Side-chain substitutions in a minibinder against a chalcone isomerase domain-containing protein

The target was a chalcone isomerase domain-containing protein from a Chthoniobacterales bacterium.

Target sequence: MIRCGHQLFFLLCAVGFTAAAVGDELLPGSTHRLVFRDVDGHDLSTAEGRVTIITVVTRRNEEKAREIAALVPEYAVGDPQYRYITMVNFQQKLARPLHGLTRAIIRRRLDAEARDLQERYTERQLTRDARQDVSVVADFDGRALAQLGLSPDTDEIAVFVFNRQGKLIARWSDVPPPDALPKAIAAAEQRVQ

Starting binder: PSEQMKREFLEFVDEFVASGDTSEKHAQQLLAMKKELLETGKMTDDMKMVFFVDMYLKKMFGN

Modelled complex:
Amino acid sequence: MIRCGHQLFFLLCAVGFTAAAVGDELLPGSTHRLVFRDVDGHDLSTAEGRVTIITVVTRRNEEKAREIAALVPEYAVGDPQYRYITMVNFQQKLARPLHGLTRAIIRRRLDAEARDLQERYTERQLTRDARQDVSVVADFDGRALAQLGLSPDTDEIAVFVFNRQGKLIARWSDVPPPDALPKAIAAAEQRVQ
Amino acid sequence: PSEQMKREFLEFVDEFVASGDTSEKHAQQLLAMKKELLETGKMTDDMKMVFFVDMYLKKMFGN
């Protein structure tokens, strides 16, 4: 009788802890073929031969997102071997009827960002369409975040670097140290011999 | 919500609709929100969320 109560208690605790343990499951060194739908309707994969940098942001950390973008080496900006994705965590606070409108608002802001970026490409004598280098994934329901092992309830920023095959090279829960992000990107671009 | 926030929301709707970059469906959603705000004087949670999305994206992208 006493042993039955003890086992039932352990099972309840295990179930409770499992339900509360959403987050931080992706560790560097593991390979992940993740797929996200961006606001333009394109599927973006971590395992399609491009180095992928993902920054997960909330409305509380938009300035940190700019800081992280500034740490990306200039050679990785405007080169199709790299992909920088901003993932917006809406913390499940946006009503479903507003999702389409919100994607339209985001696309308008991406068009403006792309015009600014295009001027920089012109100064660098790049002919690439800068709009293809501004990618946003909007997470309204937590499903994209779950692929990264993240809870939609978090207020913290997250940064991920994947190599060309989808191997996670590095992750941070804050703005990376200034030399750490460039080093992770360089490590992610190296070919296996 | 402050009276400043209400004015800024109305300006956002007018700017977005006037830009010509949105579908008629999305324009009508925003215009319906504008009409509701003008008639009731009250910002709904939906209006607040839409406005916060635009405001924070401006800060994040710097545009």

All structures and effects on binding described here came from computation, not experiment.

The first mutant changed binder Lys58 to Ile in helix 3. The lysine had rested against target Arg109, putting two positive charges close together. Predicted affinity increased, and this mutant became the reference, the design on which further substitutions were made. Ile58 lay against target Ala65 and Arg66, and the binder shifted, gaining contacts with target Arg59 and Val88 but losing the salt bridge from its Asp54 to Arg109. Charge relief may have helped here, but could not be separated from the shift.

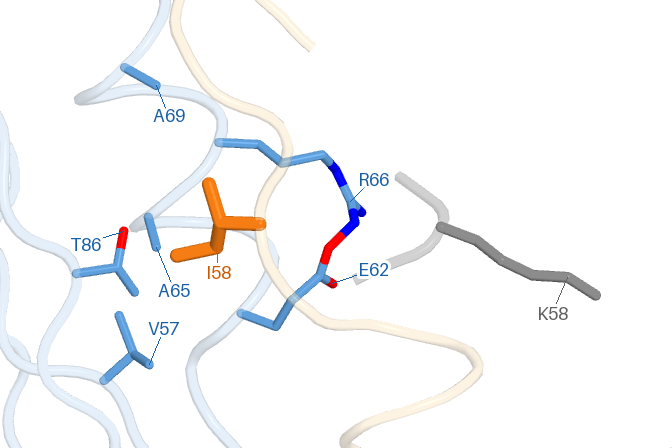
Lys58 to Ile, with the old binder laid onto the new pose, the old side chain gray, the new one orange, and target residues including Ala65 and Arg66 blue. These views use one predicted model apiece and draw its polar contacts as dashes; only those that persist from model to model count as bonds in the text.

Next, binder Tyr56, which touched target Glu62 from helix 3, was changed to Arg. Predicted affinity stayed about level, and the reference was kept. The arginine added a salt bridge to Glu62, perhaps only enough to compensate for the lost ring.

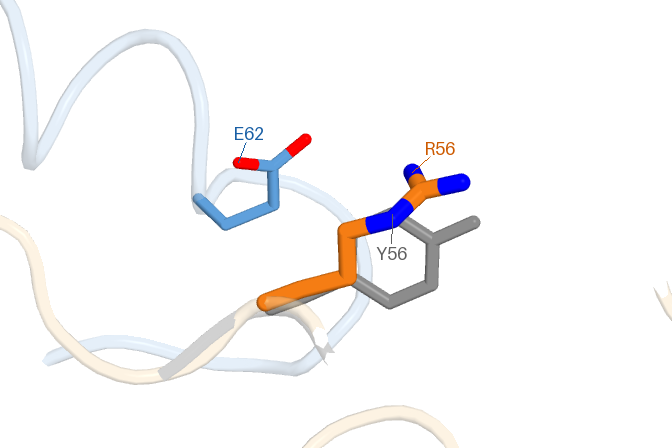
Tyr56 to Arg, beside target Glu62.

Changing binder Ile58 to Val shortened the side chain that met target Ala65 and Arg66. The modelled interaction was about as strong, and Ile58 stayed. Valine only grazed target Glu113, suggesting that the isoleucine's own packing contributed little.

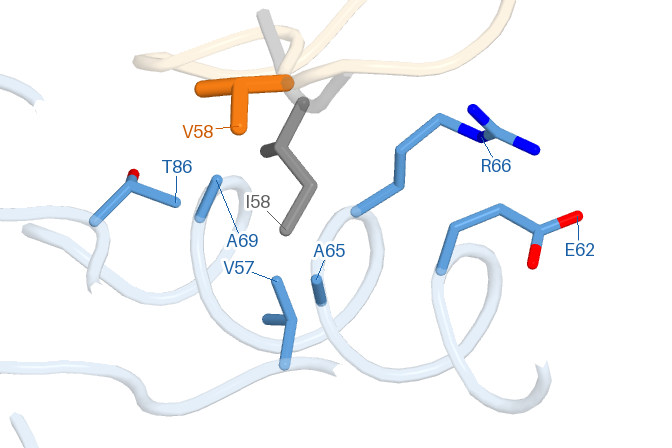
Ile58 to Val, with target Glu62, Ala65, Arg66 and Ala69.

Binder Gly62, a loop residue just within reach of target Ala70, was changed to Trp. The mutant was predicted to bind about equally well and was set aside. Tryptophan reached target Val77, Leu117 and Val134, and its backbone hydrogen-bonded to Arg120, while binder Phe52 left target Val88. The contacts did not explain why so much added packing brought no gain.

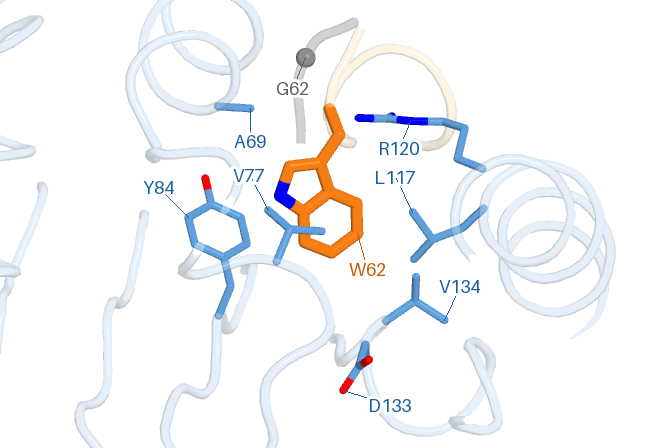
Gly62 to Trp, with target Val77, Leu117, Arg120 and Val134.

A double mutant changed binder Gln29 to Ile and Tyr56 to Ile. Gln29, in helix 2, had hydrogen-bonded to the backbone of target Pro97 and touched Leu98 and Leu101, while Tyr56 had touched target Glu62. Predicted affinity hardly moved, and neither substitution was kept. Ile29 retained only target Leu101, and Ile56 met target Val57. New nonpolar contact may have balanced the lost hydrogen bond.

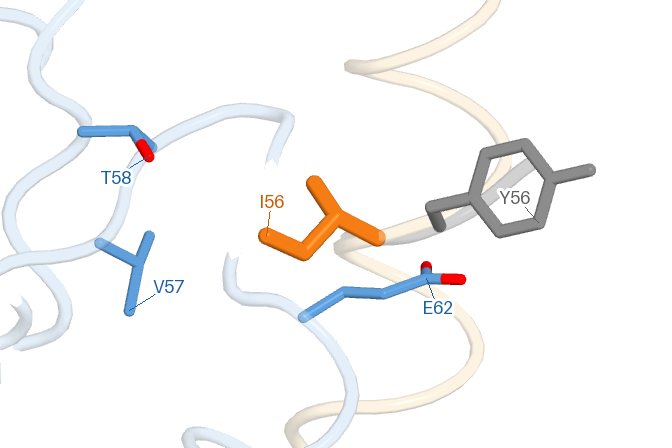
Tyr56 to Ile, with target Val57, Thr58 and Glu62.

Binder Met60, which leaned on target Tyr84 from helix 3, was changed to Tyr. This was expected to leave affinity much as it was, so methionine remained. The tyrosine kept that contact, reached target Val134, and hydrogen-bonded to Thr86 and the Ser135 backbone, while binder Phe61 lost target Leu117. Polar groups give up water to form such bonds, which may have offset the benefit.

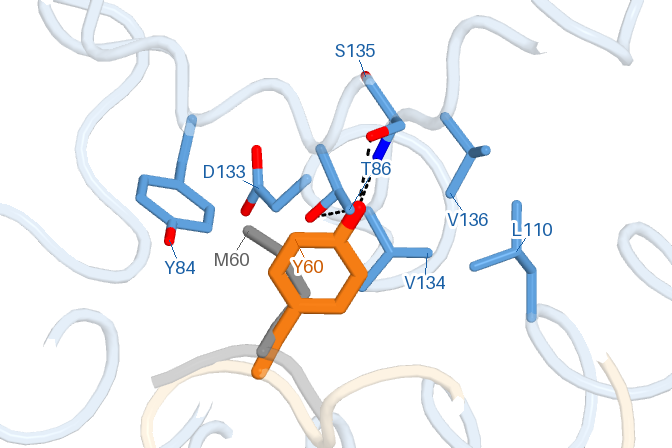
Met60 to Tyr, with target Tyr84, Thr86, Val134 and Ser135.

Binder Leu57, also in helix 3, contacted only target Arg109 and was changed to Phe. The modelled interaction got stronger, making this the reference. The ring lay against target Thr86, Val88, Ile106, Arg109 and Val136, and binder Asp54 regained its salt bridge with target Arg109. The larger side chain probably filled a mostly nonpolar hollow that leucine could not span.

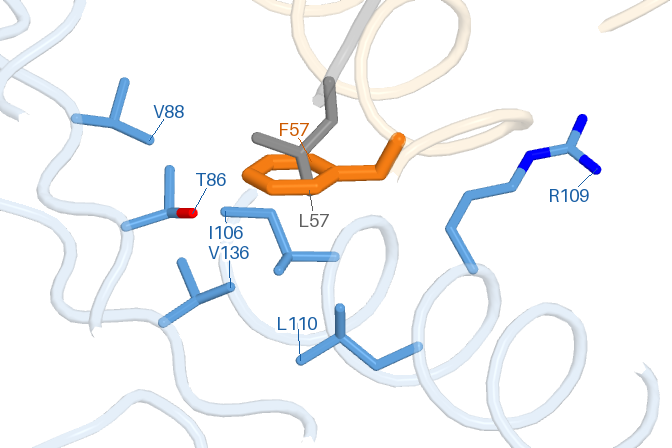
Leu57 to Phe, among target Thr86, Val88, Ile106, Arg109 and Val136.

In helix 1, binder Phe16 rested on target Ile105 and Arg108 and was changed to Ile. Predicted binding was essentially unchanged, and the reference stood. Isoleucine only brushed those residues, so the ring's contacts appeared dispensable.

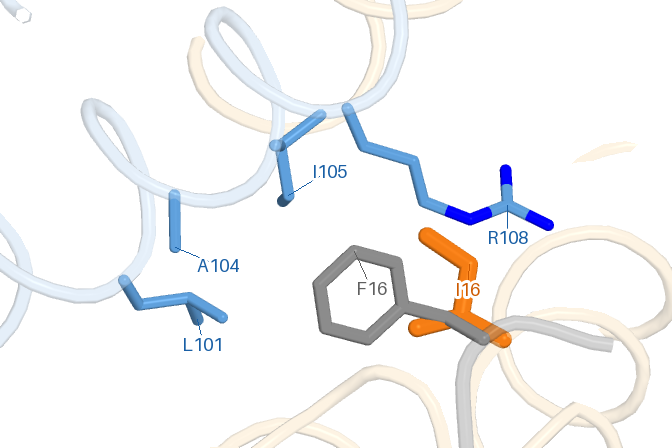
Phe16 to Ile, with target Ile105 and Arg108.

Binder substitutions Glu15 to Gln and Gln29 to Phe came together. Glu15, in helix 1, had formed a salt bridge with target Arg108, and Gln29 had bonded to the target's Pro97 backbone. The mutant was predicted to bind worse and was dropped. Gln15 scarcely reached Arg108, and Phe29 touched target Pro97 and Leu98 without the hydrogen bond or the Leu101 contact. Either substitution, or both, could have been responsible.

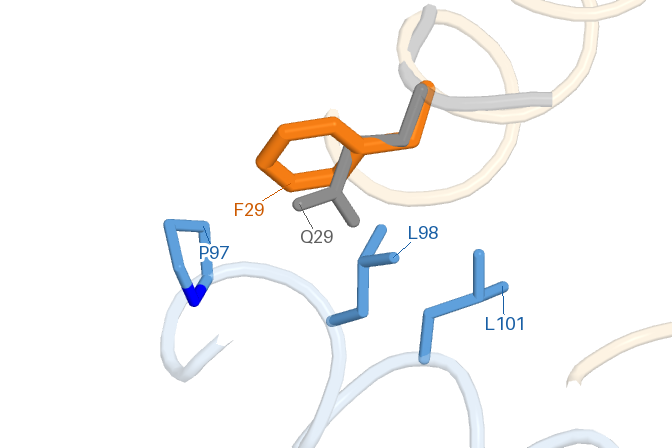
Gln29 to Phe, with target Pro97, Leu98 and Leu101.

Binder Phe57, seated among target Thr86, Val88, Ile106, Arg109 and Val136, was changed to Met. Predicted affinity decreased, so phenylalanine stayed. Methionine reached only Ile106 and Arg109 on the target's helix. Like leucine, it missed the strand residues, supporting the idea that this site favored a broad ring.

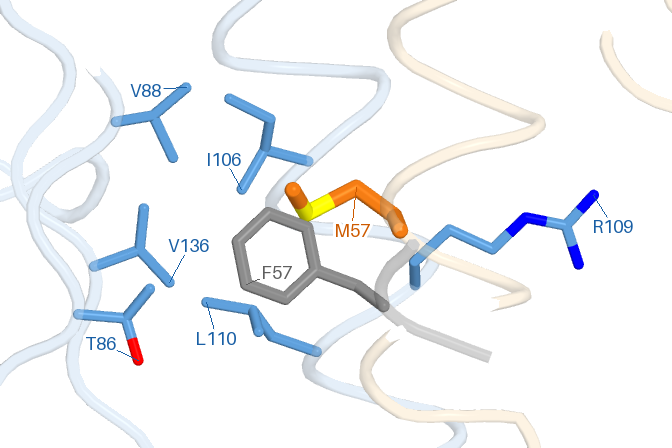
Phe57 to Met, among target Thr86, Val88, Ile106, Arg109 and Val136.

Binder Asp46, in helix 3, hydrogen-bonded to the backbone of target Ala95 and touched Leu98. Changing Asp46 to Phe was predicted to diminish binding sharply, and the mutant was discarded. The ring met target Leu98 and Leu101, but the hydrogen bond vanished and binder Met33 lost target Leu98. A bulky nonpolar group had probably displaced a polar anchor.

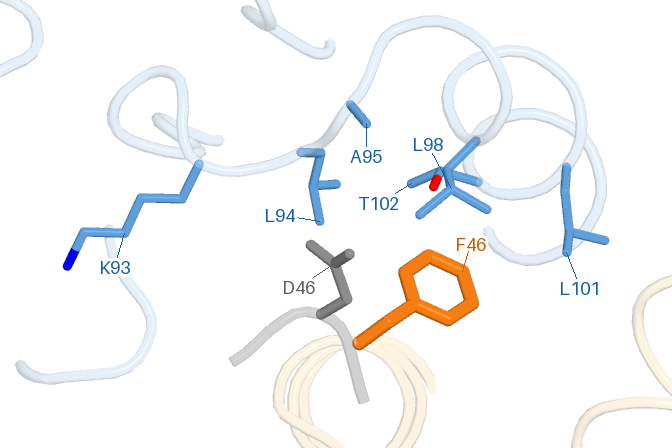
Asp46 to Phe, with target Ala95, Leu98 and Leu101.

Binder Asp21, a loop residue in faint contact with target Arg108, was changed to Ile. The modelled interaction got weaker, and aspartate was retained. Ile21 had no stable partner, and helix 3 lost some contacts while gaining others. A negative charge near Arg108 may have mattered, since electrostatic attraction acts beyond touching distance.

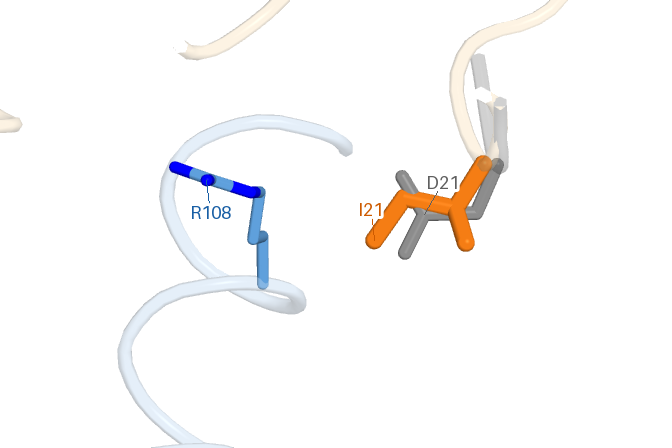
Asp21 to Ile, with target Arg108.

Another pair changed binder Gln29 to Met and Tyr56 to Arg. In the reference, Gln29 engaged target Pro97, Leu98 and Leu101, and Tyr56 lay against target Val57, Glu62, Ala65 and Arg66. The pair was expected to reduce affinity and was not kept. Met29 lost the hydrogen bond and the Leu101 contact, Arg56 touched only Glu62, and binder Glu15 lost its salt bridge. Arg56 had been tolerated earlier, but the tyrosine now had more contacts to lose, so neither substitution could be singled out.

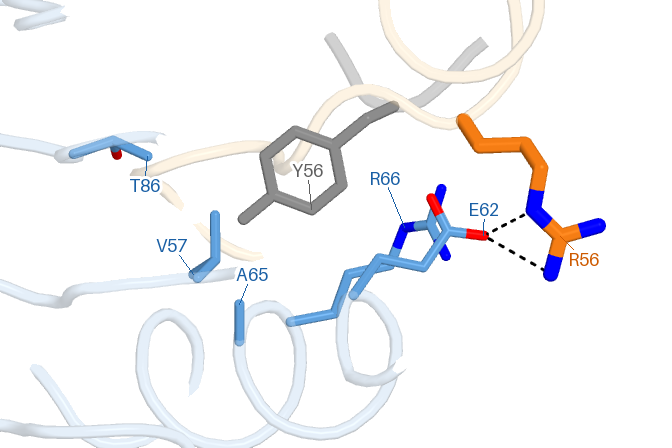
Tyr56 to Arg, with target Val57, Glu62, Ala65 and Arg66.

Binder Asp46, with its bond to the target's Ala95 backbone and its contact with Leu98, was then changed to Leu. Predicted affinity decreased greatly, and the reference held. Leucine still touched Leu98 but could not make the hydrogen bond, and binder Met33 again lost its contact. The similar cost of two differently shaped nonpolar residues pointed to the aspartate's polar group.

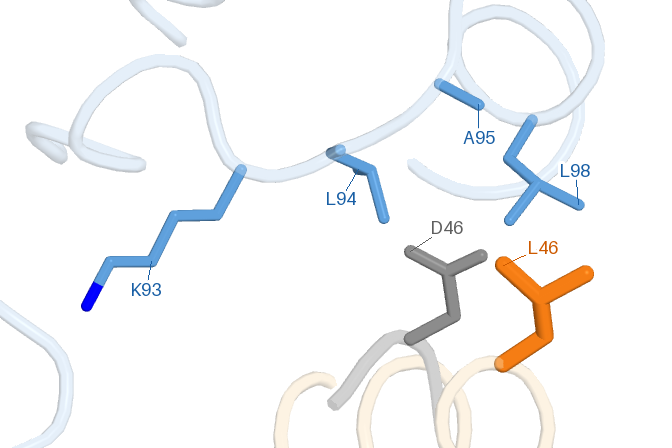
Asp46 to Leu, with target Lys93, Leu94, Ala95 and Leu98.

Binder substitutions Phe16 to Thr and Ile58 to Lys were made together. Phe16 had touched target Ile105 and Arg108, and Ile58 now rested on target Arg109. The pair was predicted to boost binding and became the reference. Thr16 only skimmed Arg108, Lys58 again set its positive charge against Arg109, and binder Glu15 lost its salt bridge. These contacts did not explain the gain, and neither substitution was tested alone, but lysine at 58 was evidently acceptable in this setting.

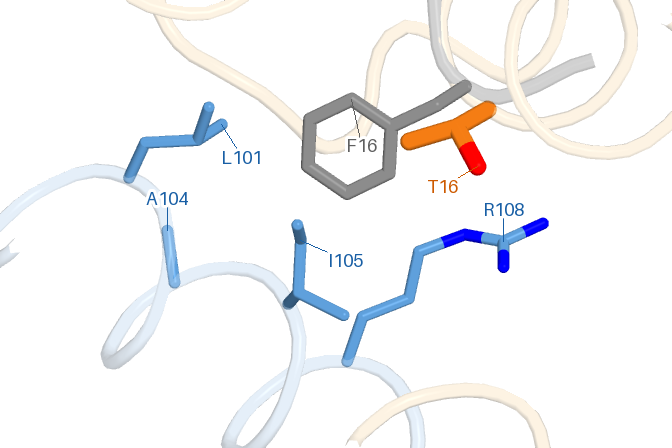
Phe16 to Thr, with target Leu101, Ala104, Ile105 and Arg108.

This mutant was the best overall and was predicted to bind far better than the start. With Lys58 restored, it differed only by Phe16 to Thr and Leu57 to Phe.

Final binder: PSEQMKREFLEFVDETVASGDTSEKHAQQLLAMKKELLETGKMTDDMKMVFFVDMYFKKMFGN

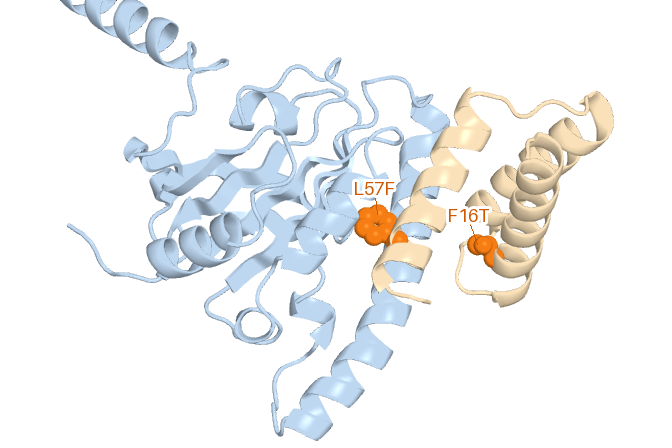
The final complex, with the target pale blue, the binder pale orange, and the changed side chains Thr16 and Phe57 as orange spheres.

The predictions favored two binder side chains most clearly: phenylalanine at 57, spanning target Val88, Ile106 and Val136, and aspartate at 46, bonded to the target's Ala95 backbone. They also favored aspartate at binder position 21, which ended in a salt bridge with target Arg108. Binder Gln29 and Tyr56 seemed worth keeping, on less direct evidence. Binder Phe12, Leu30, Met33, Met49, Val53 and Phe61 supplied nonpolar packing but were never varied, and position 16 did not need a ring. The substitutions to avoid were nonpolar residues at 46 or 21 and slimmer side chains at 57, while extra contacts from 60 or 62 brought no predicted benefit.